The target is a STAS/SEC14 domain-containing protein from Hymenobacter: MRLLDLYNQDEQLYCSIQLDRANEWIYATWMGYVPTDDAERGAEAYLSSLKHFTCPYLLNDNSRISGPWFDSTTWLEHVWAPVASELGLRYIAHVTPPDMLDTTADVADRRPFGNQFELQIFDDMAAAQEWLHSKQQLIRQAG

The starting design is an 80-residue minibinder: SEYRRLMAEAKSRYRELMRKNEARIRRDAAAGDPRSAVALRAIERGTGGAAVSAVVNEDEKRQAEEIAEIYRRAILADPQ

Computed backbone of the complex, before any changes:
């Protein structure tokens, strides 16, 4: 189910947020060059989706972006993440372009979100999906 | 709306905080602080998050916490 599509100043789709009802997660897709202001608008739109229903799982697909995602990292760490965690986010599977895997993994290894929620980096969509399924299974077995 | 006004305030205050933080990092790097020099290079490459966090001072942390509270109120209190 499509929740929201965001367009940049050139009227190009740069972020799409969907509820995957079959897999019970939010699927956010990003594409092209995403400057800081556009990235912040997309992260805000994701939070707005969580106001309407609780979903602990985010599949964040950056496989089609160009350029750095790191311009917003400090804001994500100090402002966005505490609110996302309070709204119920628990697991992010982040799919990165292959040429950004090492850089993205280095940022994730710093654990910028601490214990608020888990972030795992992938360069393979199927692996990211399997990881989210494994987290869903653990919670269902524990509860 | 109240939601949009608070979100615009939070974003505006955060941008100003980051401008002040970068200016301080530039001054400290010019004065020879090696951690600030690392942070400055990361800012120039667009990879600044971790290196900038390492040199954030207590006043900047406090301001970031205030901004996060405005953001939280906007997101959580909005009745939809």

The site is mostly helical, with a hydrophobic patch formed by target Leu47, Trp75, Val79 and Val83 and bordered by polar residues such as Glu44, Lys51, Thr74, His78 and Glu86. The binder meets it chiefly with helices 1 and 4. All structures and binding outcomes here are computed, not measured. Each step mutates the incumbent, the best design so far.

The first step is I75A, in binder helix 4, and its predicted effect on binding is unfavorable. Ile75 rests against target Leu47, Lys51 and Val83, whereas the alanine variant cannot be placed on the target with confidence. A methyl group is probably too short to fill the space occupied by the branched side chain. The starting design remains the incumbent.

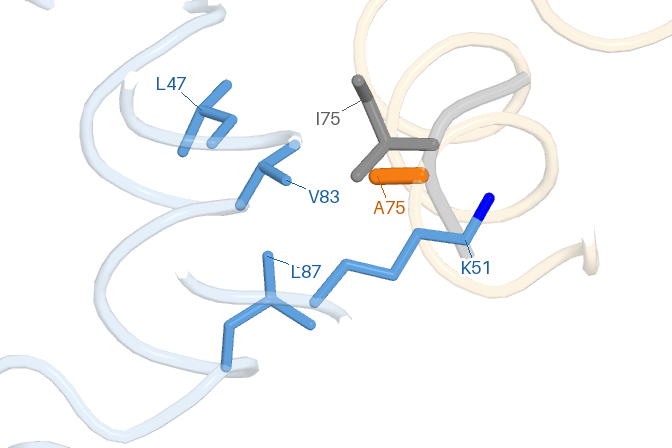
I75A is shown with the old side chain in gray, the new one in orange, and target Leu47, Lys51, Val83 and Leu87 in blue. The close-ups each come from a single predicted structure, whose polar contacts are dashed; only those that persist from model to model count as bonds in the text.

For Y71K/R72H, also in helix 4, the computed verdict is that binding worsens. Binder Tyr71 lies across target Leu47, Trp75, Val79 and Val83, while Arg72 touches target Val83 and forms a salt bridge with Glu86. The variant has no reliable binding geometry and is dropped. Placing a charge on the hydrophobic patch and weakening an ion pair are both plausible costs, which this step cannot separate.

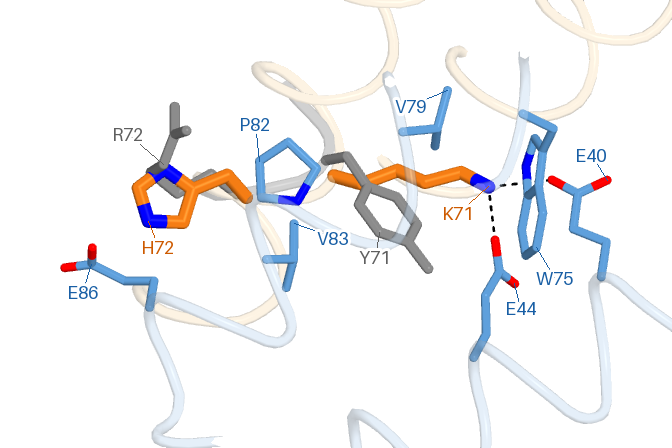
Y71K/R72H is shown with target residues including Trp75, Val79, Val83 and Glu86.

The A23E/T47S variant's predicted affinity seems about the same as the incumbent's. Neither position, in helices 1 and 3 respectively, holds a lasting target contact before or after. Elsewhere, binder Arg72 settles against target Glu86 and binder Gln80 gains a hydrogen bond to target His52, without evident benefit. The pair is not kept.

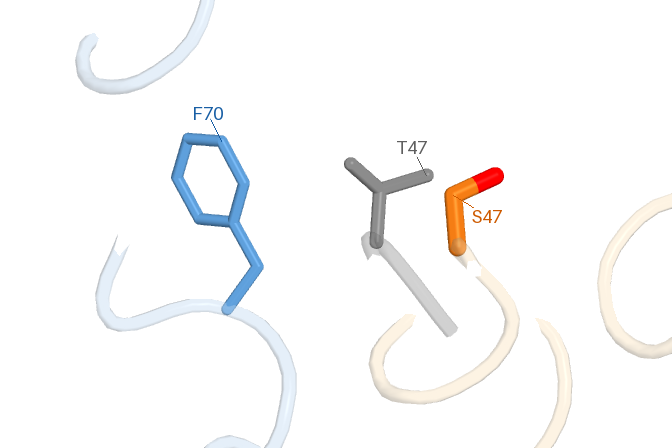
T47S is shown with target Phe70.

M18R, in helix 1, is assessed as a predicted loss. Met18 only grazes target Thr74, yet the arginine variant yields no dependable model of the complex. So light a contact does not explain the result, although a long, charged side chain may be hard to accommodate here. Methionine stays.

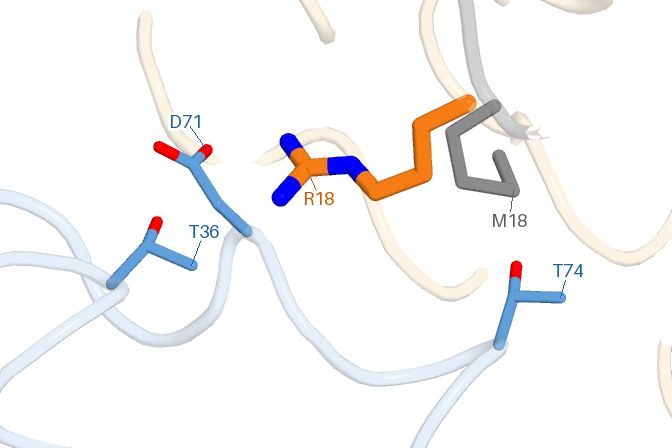
M18R is shown with target Thr36, Asp71 and Thr74.

R72D has an unfavorable effect on modelled binding. The helix 4 arginine offers its aliphatic stem to target Val83 and its positive charge to Glu86, and with aspartate the bound arrangement becomes uncertain. The shorter, negative side chain presumably loses the packing and repels the glutamate. Arg72 thus appears to matter even with Tyr71 intact, and it is retained.

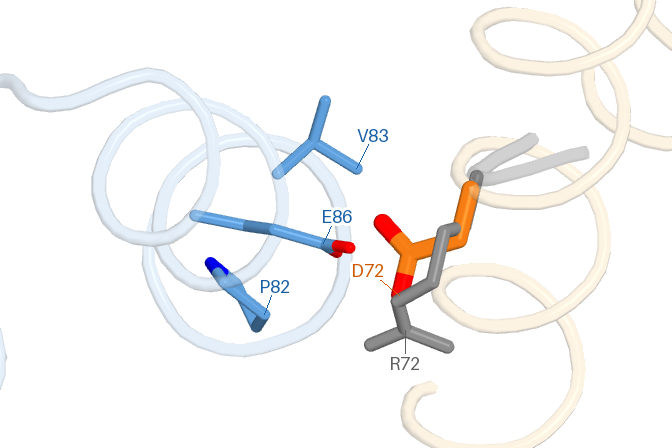
R72D is shown with target Pro82, Val83 and Glu86.

With A50Q/A64S in the binder, predicted binding holds steady. In helix 3, Ala50 scarcely reaches target Arg110, while glutamine lies against both Val107 and Arg110. In helix 4, serine preserves alanine's contact with target His78. Other packing is added, but binder Asp78 loses its salt bridge to target Lys51, so gains and losses may cancel. The incumbent stands.

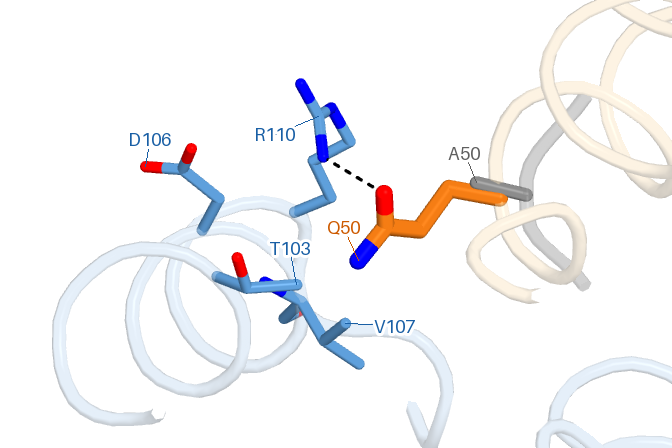
A50Q is shown with target Thr103, Asp106, Val107 and Arg110.

The computed affinity of G46N appears to match the incumbent's. This loop glycine skims target Pro68 and Asp71, and asparagine makes fuller contact with Asp71. Such a polar contact may barely repay the cost of displacing water, and the mutation is not carried forward.

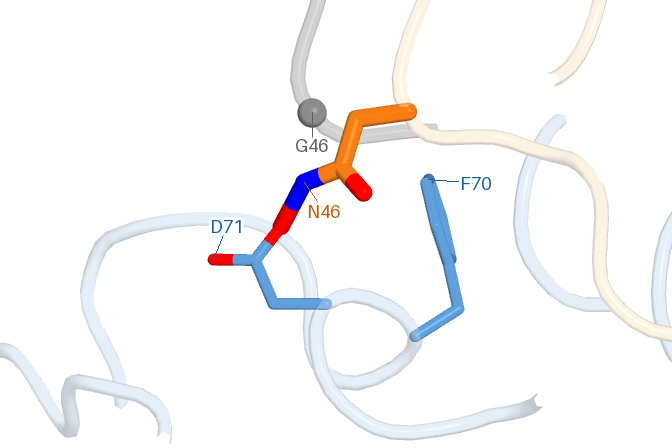
G46N is shown with target Phe70 and Asp71.

E65R, in helix 4, is judged a large predicted gain. Neither glutamate nor arginine has a persistent partner on the target, so direct contact does not explain it. Elsewhere, binder Gly49 gains a backbone hydrogen bond to target Thr74, and binder Ser53 and Val56 close against target Thr74 and His78 respectively, while binder Asp78 loses its salt bridge to target Lys51. Reversing the charge may suit the site's acidic residues or shift how the binder's helices sit. This variant becomes the incumbent.

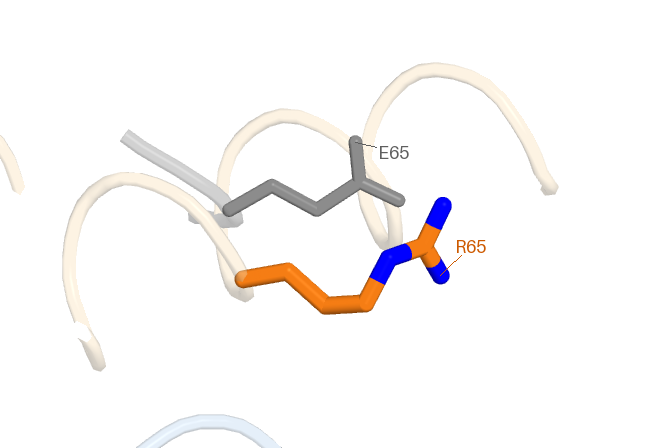
E65R is shown with no target residue near enough to be drawn.

The predicted effect of A64F is favorable. Alanine at this helix 4 position touches only target His78, whereas phenylalanine spans Thr74 and His78. Binder Ser53, Val56 and Lys61 give up packing on those same residues, which suggests that one broad ring covers this surface better than several separate side chains. A64F joins E65R in the incumbent.

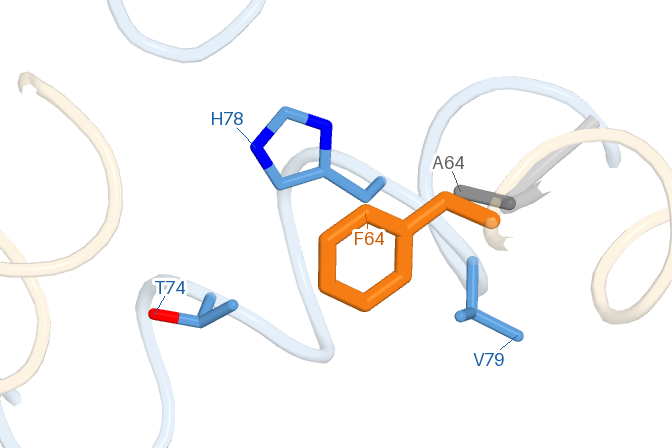
A64F is shown with target Thr74, His78 and Val79.

For V52Q/F64G, the modelled verdict is much worse binding. Position 52, in helix 3, only brushes target Thr74 as either valine or glutamine. Gly64 replaces the ring's packing against target Thr74 and His78 with faint contacts to His78 and Val79. Losing the ring is the likelier cause, and glycine also tends to destabilize helices, but V52Q may contribute. Both are discarded.

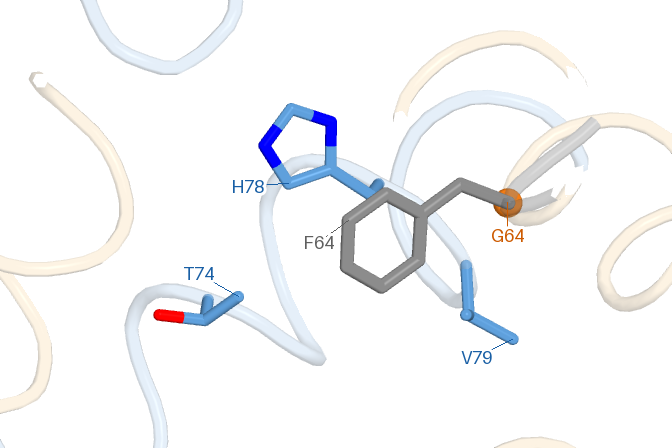
F64G is shown with target Thr74, His78 and Val79.

The A10V/E69R variant's predicted affinity is higher than the incumbent's. In helix 1, valine reaches target Trp75, where alanine has no regular contact. Position 69, in helix 4, has no consistent target partner in either form. Target Glu44 gains a hydrogen bond from binder Tyr3 and a nearby like charge in binder Asp78, while losing its contacts with binder Met7, Lys11 and Tyr71. Added hydrophobic packing, a more positive charge or both could be responsible, and the two mutations are carried forward together.

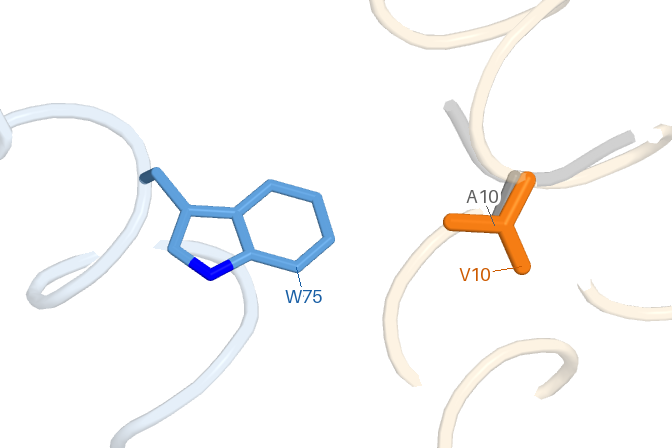
A10V is shown with target Trp75.

F64E registers as a large computed loss. Glutamate still touches target His78 and adds a hydrogen bond to it, but lacks the ring's contact with Thr74. Binder Met18 and Ile75 also lose their packing with target Thr74 and Lys51 respectively. The hydrogen bond apparently cannot compensate for exchanging a broad nonpolar surface for a charge. Phe64 stays.

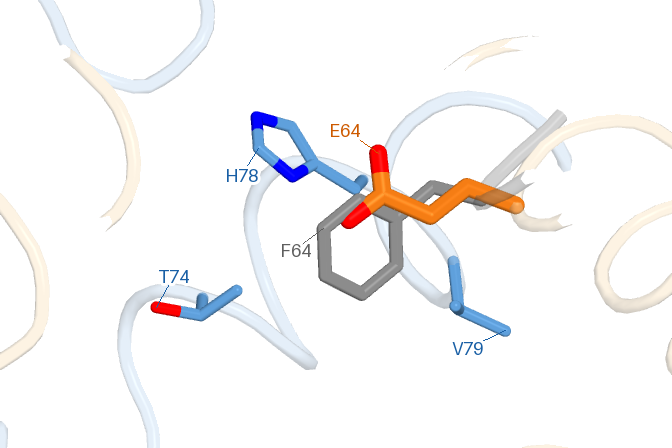
F64E is shown with target Thr74, His78 and Val79.

The expected effect of Y14D/F64L on binding is unfavorable. Tyr14, in helix 1, lies against target Trp75 and Val79 and hydrogen-bonds to the Trp75 backbone, and aspartate keeps only the packing with Trp75. Leucine, like phenylalanine, reaches target Thr74 and His78, although binder Gly49 and Ser53 lose their hydrogen bonds to them. The contacts point toward the missing tyrosine, but leucine is not tested alone. The incumbent is unchanged.

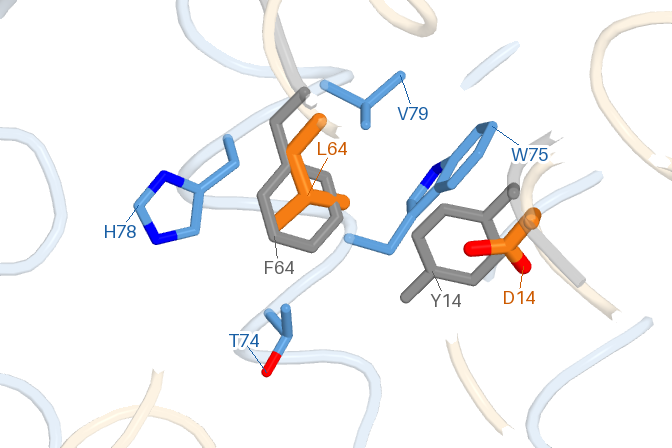
Y14D/F64L is shown with target Thr74, Trp75, His78 and Val79.

With A50G in helix 3, modelled binding is steady. Alanine makes glancing contacts with target Phe70, Thr73, Val107 and Arg110, and glycine retains only the one with Arg110. Together with the earlier glutamine variant, this suggests that the side chain here contributes little. Alanine is kept.

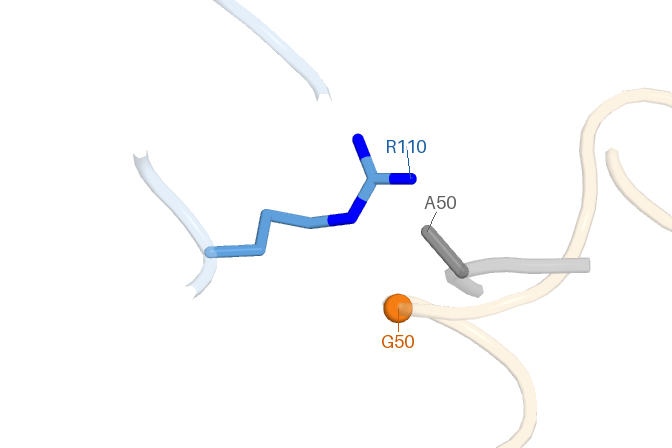
A50G is shown with target Arg110, the old binder laid onto the new pose.

L76W seems to leave predicted affinity where it is. Leucine, near the end of helix 4, contacts target Lys51, and tryptophan extends to Leu87 as well. Binder Arg72 meanwhile loses its packing against target Val83, which may offset the added surface. The mutation is not adopted.

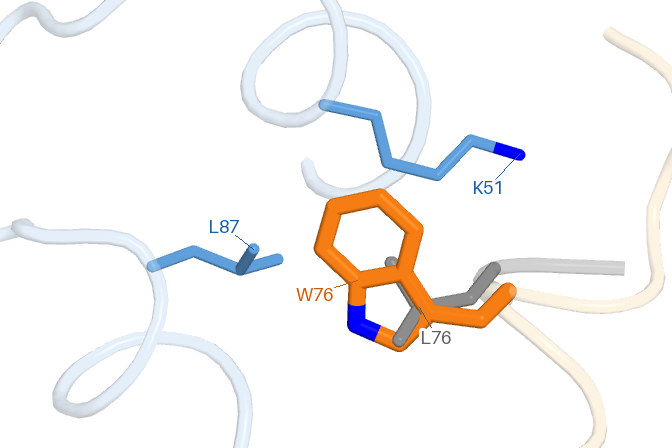
L76W is shown with target Lys51 and Leu87.

Y3F, in helix 1, is computed to be neutral. Tyrosine both leans on and hydrogen-bonds to target Glu44, while phenylalanine, lacking the hydroxyl, hardly meets it. Binder Asp78 also no longer sits close to that glutamate. Either the hydrogen bond is worth little or reduced repulsion balances its loss. Tyr3 remains.

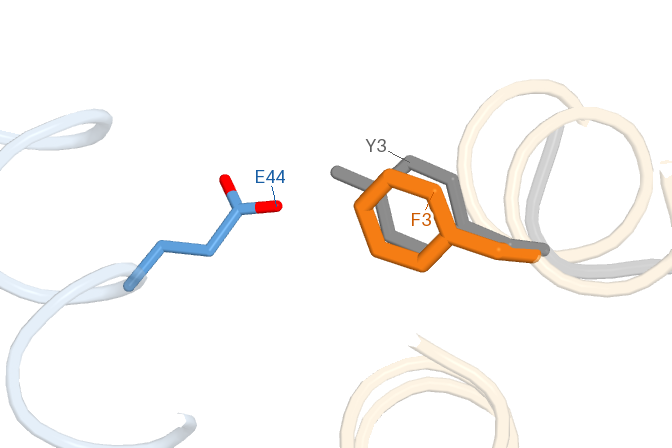
Y3F is shown with target Glu44.

The best design overall carries A10V/A64F/E65R/E69R, has a confidently modelled interface, and is predicted to bind far better than the start. Its sequence is: SEYRRLMAEVKSRYRELMRKNEARIRRDAAAGDPRSAVALRAIERGTGGAAVSAVVNEDEKRQFREIARIYRRAILADPQ

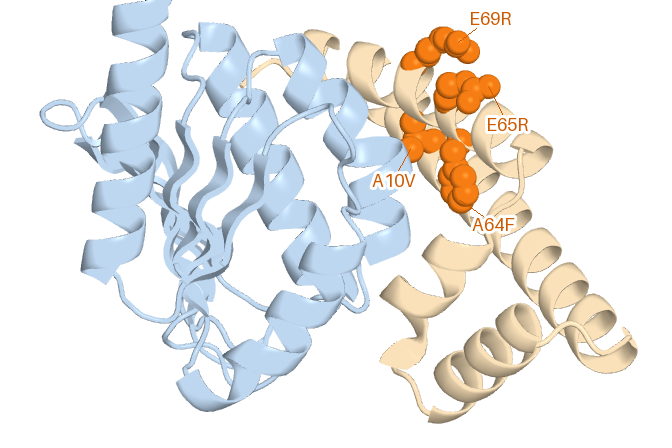
The whole final complex is shown with the target in pale blue, the binder in pale orange, and side chains that differ from the start as orange spheres.

Against this target, the predictions favor a binder that covers the hydrophobic patch with large aromatic or branched side chains, here Tyr14, Tyr71 and Ile75, although the tyrosines are changed only alongside other mutations. They also favor a broad nonpolar side chain such as phenylalanine at binder position 64, over target Thr74 and His78, and arginine at 72, paired with target Glu86. Arginine is strongly preferred to glutamate at binder position 65 despite having no steady contact, and Val10 and Arg69 are favored as a pair.

Binder positions 3, 23, 46, 47, 50 and 76 tolerate the mutations tried without predicted benefit. The predictions argue against shrinking Ile75, placing an acid at 64 or 72, or putting arginine at 18. Less directly, they also disfavor glycine at 64 and charged replacements for the binder tyrosines that cover target Trp75 and Val79.